Single replacements in a minibinder against an RNA-binding S4 domain-containing protein

The starting design was an 89-residue minibinder that sat against its target, an RNA-binding S4 domain-containing protein from the Terrabacteria group, mainly through its fourth and fifth helices. All structures and outcomes were computed rather than measured, with the effect of each replacement inferred from the predicted interface.

Target sequence: MKEEALQEVVLRRFPIKLQQLLKLLGVVATGGEAKILLEAGRVSVNGQREIRRGRQLFPGDEVAVETEEGLQRYRLREAGP

Starting design: GLGPMSEEALEEFKRKLIKIVRDFMENGMSAEEMREALRRLREEFPESLYYLDPDDFDDLVLIAEAGEEGNGYAERFFRRFIKAVEAMR

On binder helix 4, Asp56 and Asp59 formed salt bridges with target Lys23, Asp55 hydrogen-bonded to target Gln19, and Ile63 lay against target Lys23 and Leu24. Helix 5 presented Tyr73, Arg76, Phe77 and Arg80 to the target stretch from Lys23 to Ala29. Binder Asp53 and Glu69 paired with target Arg53 and Arg12, respectively. Each round changed one binder residue in the working design, the best so far, and only predicted improvements were carried forward.

Round 1. For the p.Asp53Glu variant, predicted affinity improved. This loop position formed a salt bridge with target Arg53 both before and after. Glutamate is one methylene longer and may have reached the arginine more comfortably. The variant became the working design.

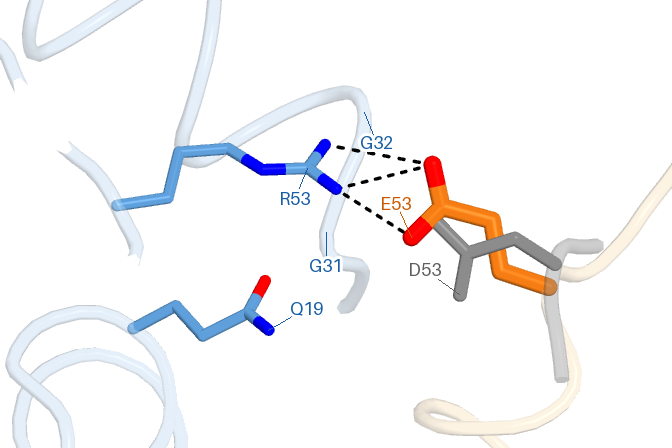
Close-up of p.Asp53Glu, with the old side chain gray, the new one orange, and target Gln19, Gly31, Gly32 and Arg53 blue. Each close-up shows one of several predicted models, with close polar atoms joined by dashes; a bond that most other predictions lack is treated as absent in the text.

Round 2. With p.Asp58Pro, the binder was predicted to bind about equally well. Neither side chain at this helix 4 position made steady contact with the target, which probably explains the tolerance. Elsewhere, binder Glu53 and Leu62 settled against target Gly31 and Gln20, respectively, while binder Phe81 left target Ala29.

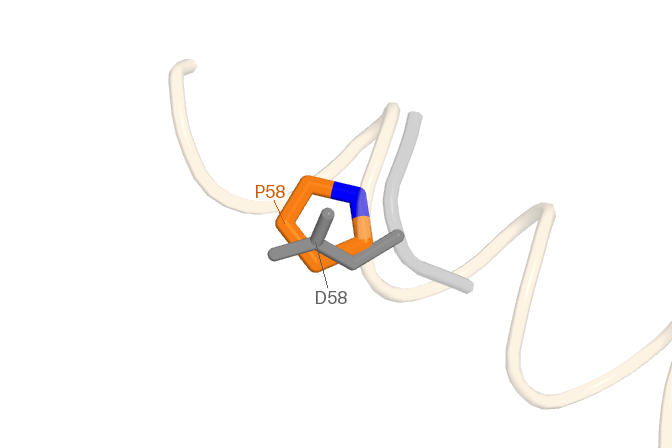
Close-up of p.Asp58Pro, with no target residue near enough to draw.

Round 3. As a variant of the working design, p.Phe77Leu was a far weaker binder in the prediction. The phenylalanine on helix 5 had rested on target Lys23 and Ala29, whereas leucine met target Leu24 instead. Binder Ile63 also lost its packing against target Lys23 and Leu24. The broad aromatic ring apparently filled a space that the smaller leucine could not, and supported the packing around it.

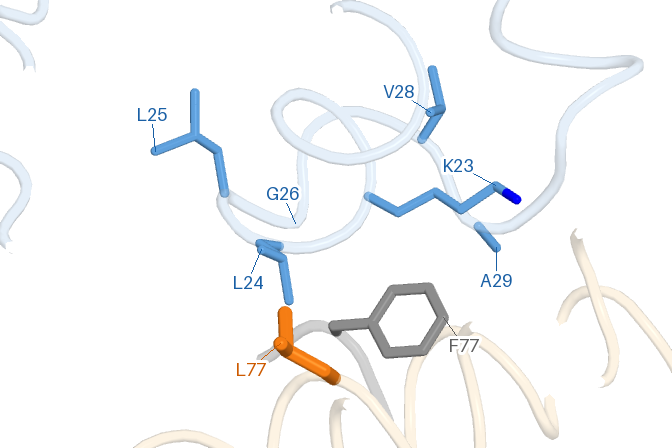
Close-up of p.Phe77Leu with target Lys23, Leu24, Leu25, Gly26, Val28 and Ala29.

Round 4. Between p.Asp59Met and the working design, the predicted advantage lay heavily with the working design. Asp59, on helix 4, had packed against target Gln20 and Lys23, hydrogen-bonding to the first and forming a salt bridge with the second. The variant could not be placed on the target with confidence. Methionine is uncharged and largely nonpolar, so the loss of these polar interactions was a likely cause.

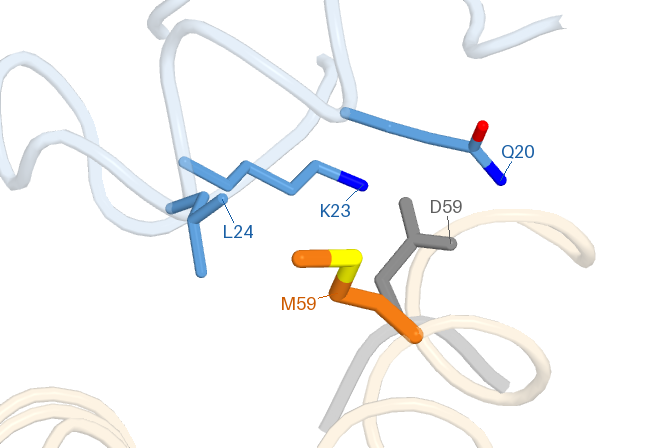
Close-up of p.Asp59Met with target Gln20, Lys23 and Leu24.

Round 5. Introducing p.Asp59Gln sharply lowered predicted binding. Glutamine still lay against target Gln20 and Lys23 and hydrogen-bonded to the Gln20 backbone, but the salt bridge was gone. The binder shifted, breaking the Glu53 pairing with target Arg53 and bringing binder Arg35 close to the like-charged target Arg13. Polarity without charge seemed insufficient here.

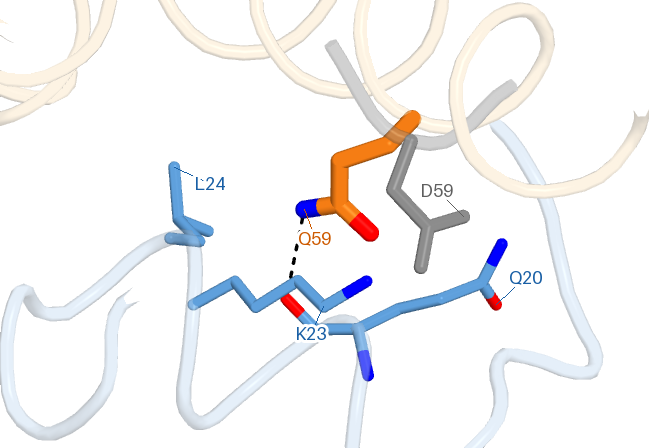
Close-up of p.Asp59Gln with target Gln20, Lys23 and Leu24.

Round 6. For the p.Tyr73Asn variant, computed affinity held roughly steady. In the working design, this helix 5 tyrosine covered target Val9, Leu24 and Leu25, while the small, polar asparagine only grazed the leucines. The ring's hydrophobic packing therefore appeared dispensable.

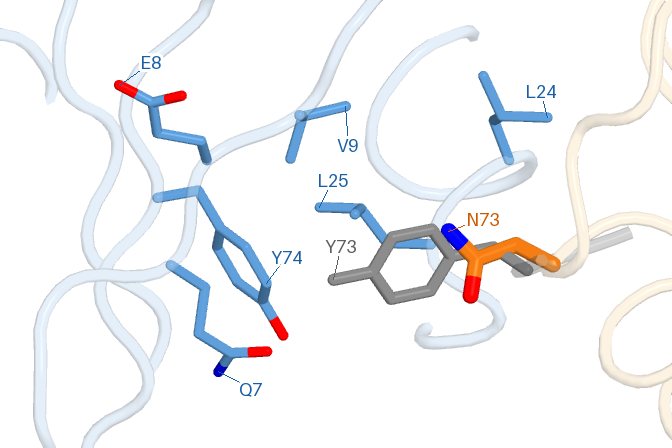
Close-up of p.Tyr73Asn with target Gln7, Glu8, Val9, Leu24, Leu25 and Tyr74.

Round 7. When p.Leu62Thr was made, the binder was expected to bind about as well as before. Leucine and threonine alike only brushed target Gln20 from helix 4, so little seemed to depend on this side chain. Binder Asn71 gained contact with target Leu24, and binder Phe81 again moved off target Ala29.

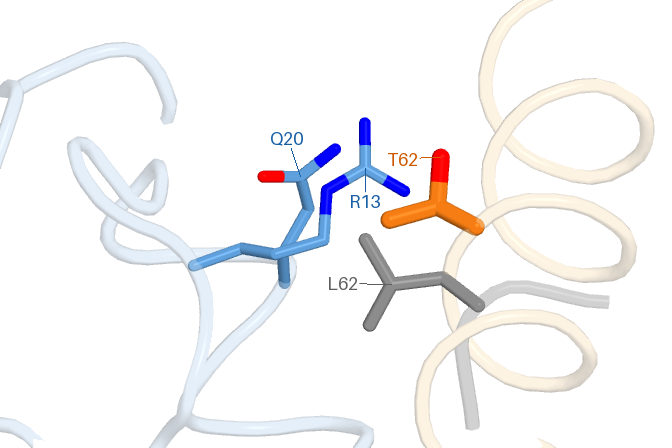
Close-up of p.Leu62Thr with target Arg13 and Gln20.

Round 8. The p.Asp55Ala variant was modelled as about as effective a binder as the working design. Alanine gave up the hydrogen bond from helix 4 to target Gln19 and made only faint contact with that residue and target Lys23. The hydrogen bond apparently contributed little.

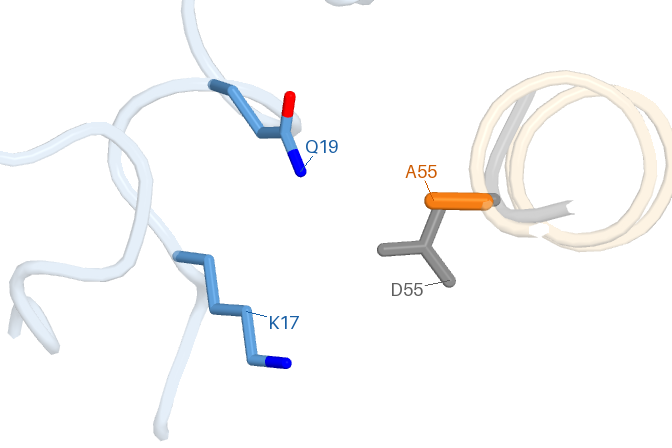
Close-up of p.Asp55Ala with target Lys17 and Gln19.

Round 9. Comparing p.Phe81Pro with the working design, the prediction strongly favored the working design. Phe81 had packed against target Ala29, and proline made no lasting contact. The binder shifted, and its Glu53 and Asp56 lost their salt bridges to target Arg53 and Lys23. Since the Ala29 contact had lapsed harmlessly in rounds 2 and 7, a likelier cause was distortion of helix 5 by proline, which cannot donate a backbone hydrogen bond.

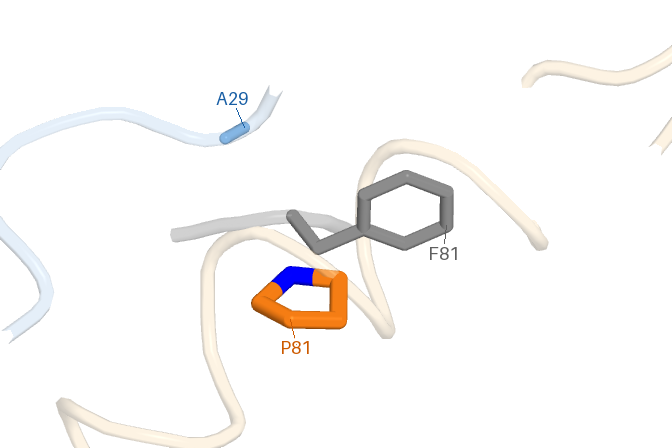
Close-up of p.Phe81Pro with target Ala29.

Round 10. Introducing p.Asp59Asn greatly reduced predicted binding. The aspartate's interactions with target Gln20 and Lys23 gave way to a complex with no reliable arrangement. Asparagine nearly matches aspartate in size and shape, so this was the clearest indication that the negative charge mattered.

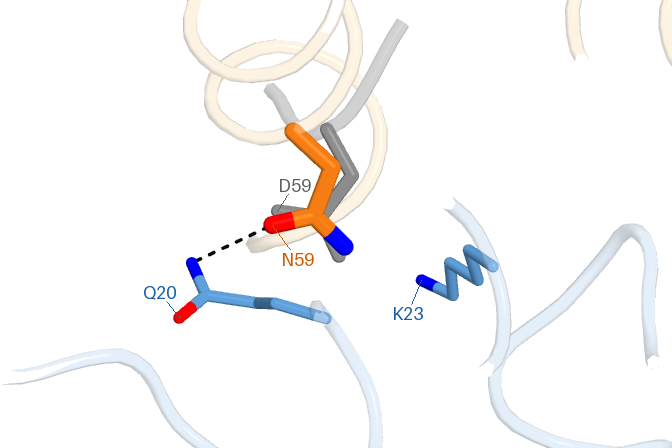
Close-up of p.Asp59Asn with target Gln20 and Lys23.

Round 11. For the p.Tyr73Asp variant, predicted affinity stayed about the same. Packing against target Val9, Leu24 and Leu25 was replaced by a hydrogen bond between the binder backbone and that of target Leu24. As in round 6, the position did not appear to need a large hydrophobic side chain.

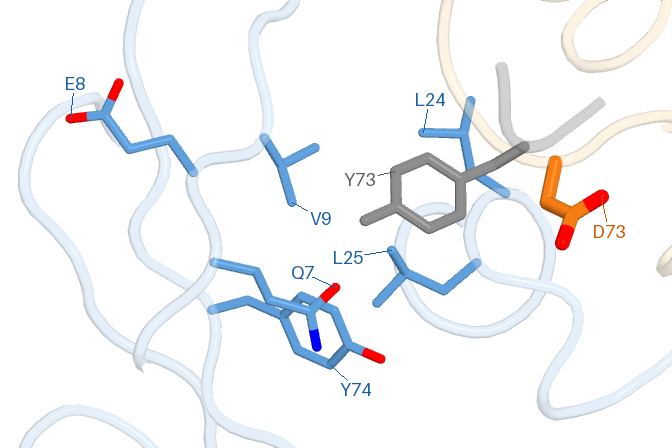
Close-up of p.Tyr73Asp with target Gln7, Glu8, Val9, Leu24, Leu25 and Tyr74.

Round 12. With p.Leu52Lys, the binder was predicted to bind far worse. This loop leucine had only skimmed target Thr30, and lysine had no consistent partner, so the contacts did not explain the loss. The leucine may have helped to shape the loop that carries binder Glu53.

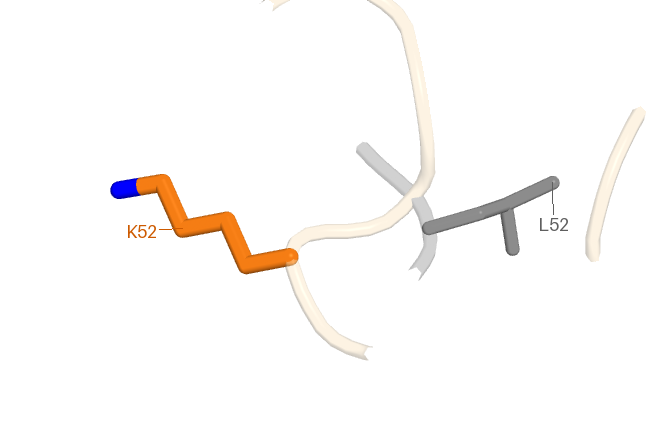
Close-up of p.Leu52Lys, with the old binder laid onto the new pose and no target residue near enough to draw.

Round 13. As a variant of the working design, p.Tyr73Arg was a stronger binder in the prediction. Arginine kept the packing against target Leu24 and Leu25, as its long aliphatic stem allows, but not that against target Val9. No new interaction accounted for the gain, particularly as asparagine and aspartate had matched tyrosine with less packing. The variant, which retained Glu53, became the working design.

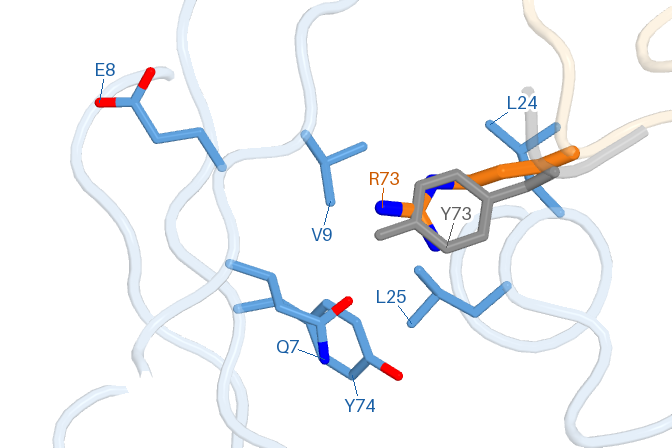
Close-up of p.Tyr73Arg with target Gln7, Glu8, Val9, Leu24, Leu25 and Tyr74.

Round 14. Between p.Glu7Arg and the working design, predicted binding was roughly a tie. Neither residue engaged the target from this position on helix 1, so the charge reversal probably lay too far from the interface to matter.

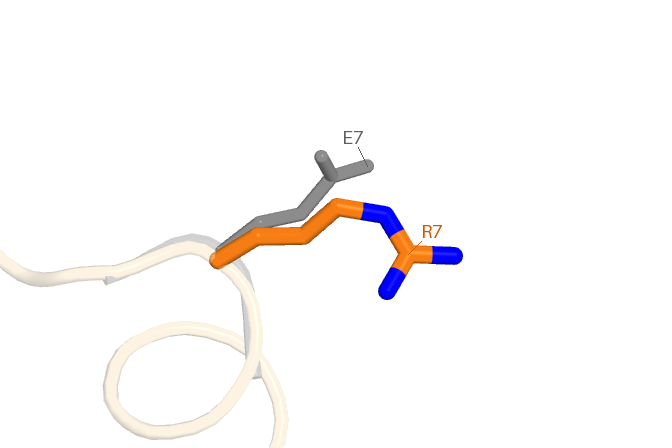
Close-up of p.Glu7Arg, with no target residue near enough to draw.

Round 15. Introducing p.Asp56His lowered computed binding by a wide margin. From helix 4, Asp56 had formed a salt bridge with target Lys23, packed against target Thr30 and hydrogen-bonded to the backbone of target Gly31. Histidine retained only a glancing contact with Lys23, and binder Arg80 lost its hydrogen bond to the target Val27 backbone. A bulkier, mostly neutral ring presumably could not replace a compact carboxylate serving both the lysine and the loop.

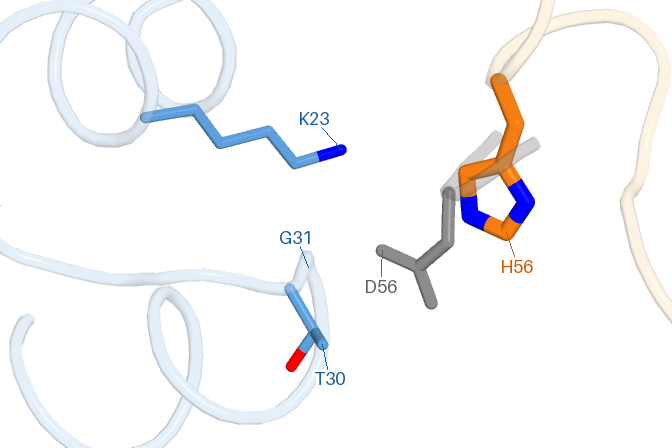
Close-up of p.Asp56His with target Lys23, Thr30 and Gly31.

Round 16. For the p.Arg80Lys variant, predicted affinity changed little. In the working design, this helix 5 arginine lay along target Val27, Val28 and Ala29, with a hydrogen bond to the Val27 backbone and a salt bridge to target Glu33. Lysine lost both polar interactions but kept the packing and extended it to target Gly26. A long side chain lying along this loop seemed sufficient.

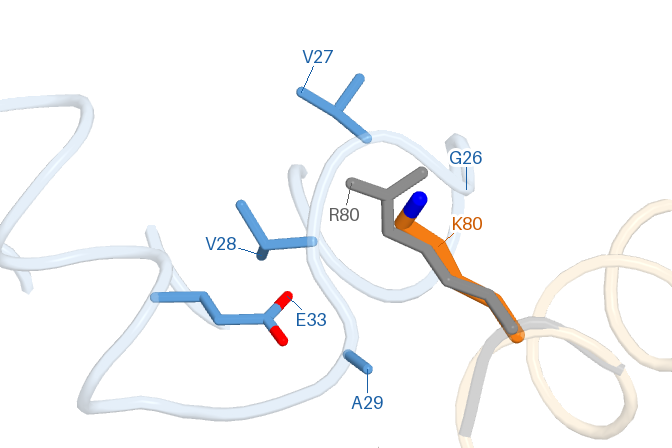
Close-up of p.Arg80Lys with target Gly26, Val27, Val28, Ala29 and Glu33.

Round 17. When p.Asp55Glu was made, the binder was expected to bind about equally well. Glutamate kept the hydrogen bond to target Gln19 and added a salt bridge with target Lys17. Together with round 8, this suggested that polar contacts here counted for little, perhaps because water competed for them.

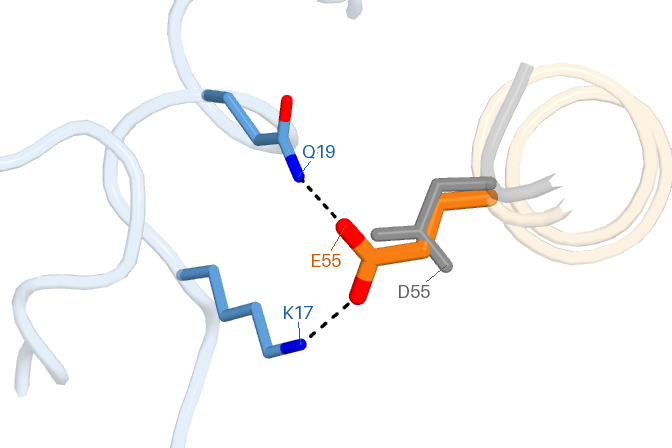
Close-up of p.Asp55Glu with target Lys17 and Gln19.

Round 18. The p.Ala74Pro variant was modelled as comparable in binding to the working design. Neither residue held a contact with the target. Binder Arg73 traded its packing against target Leu24 for a backbone hydrogen bond, and binder Asp55 and Glu65 gained salt bridges to target Lys17 and Arg13. Unlike position 81, this site lies near the start of helix 5, where proline is generally easier to accommodate.

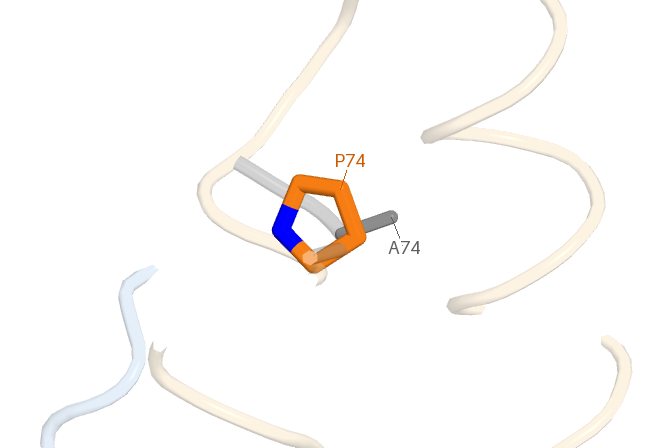
Close-up of p.Ala74Pro, with no target residue near enough to draw.

Round 19. Between p.Asp59Leu and the working design, the working design had a large predicted advantage. Leucine still packed against target Gln20 and Lys23 but offered neither the hydrogen bond nor the salt bridge. The binder shifted, and its Asp56 came away from target Thr30 and Gly31. Like the methionine, glutamine and asparagine variants, this one pointed to a need for negative charge at position 59.

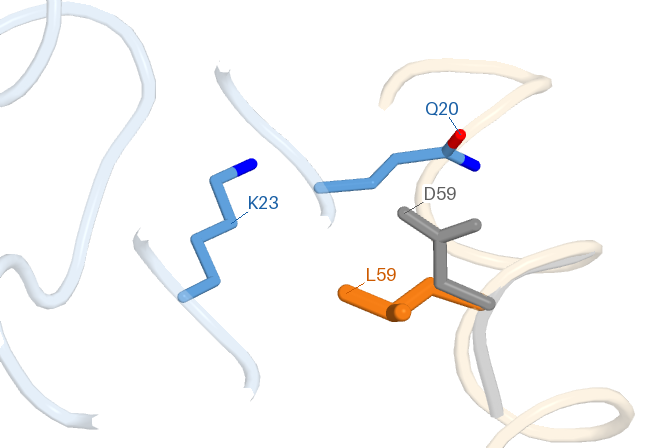
Close-up of p.Asp59Leu, with the old binder laid onto the new pose and target Gln20 and Lys23 drawn.

The best design overall was p.Asp53Glu + p.Tyr73Arg. It was predicted to bind better than the starting design, and its interface was modelled with confidence.

Final design: GLGPMSEEALEEFKRKLIKIVRDFMENGMSAEEMREALRRLREEFPESLYYLEPDDFDDLVLIAEAGEEGNGRAERFFRRFIKAVEAMR

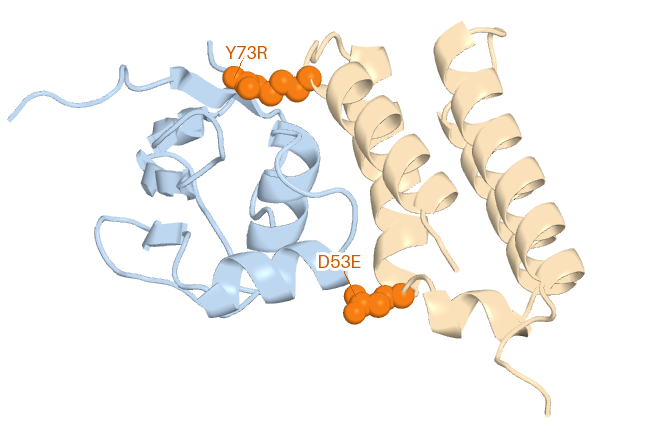
The whole final complex, with the target pale blue, the binder pale orange and the side chains that differ from the start as orange spheres.

The predictions favored a binder built around target Lys23, with Asp56 and Asp59 supplying compact, negatively charged partners and Phe77 laying a large aromatic ring against the lysine and target Ala29. Around this core, they preferred glutamate to aspartate at binder position 53, opposite target Arg53, and arginine at position 73, over target Leu24 and Leu25. Either arginine or lysine served at position 80, while binder positions 7, 55, 58, 62 and 74 tolerated the replacements tried, and extra salt bridges from position 55 brought no evident benefit. The changes to avoid, according to the predictions, were removing the charge at binder position 56 or 59, shrinking Phe77 to leucine, placing proline at position 81 within helix 5, and replacing Leu52 with lysine.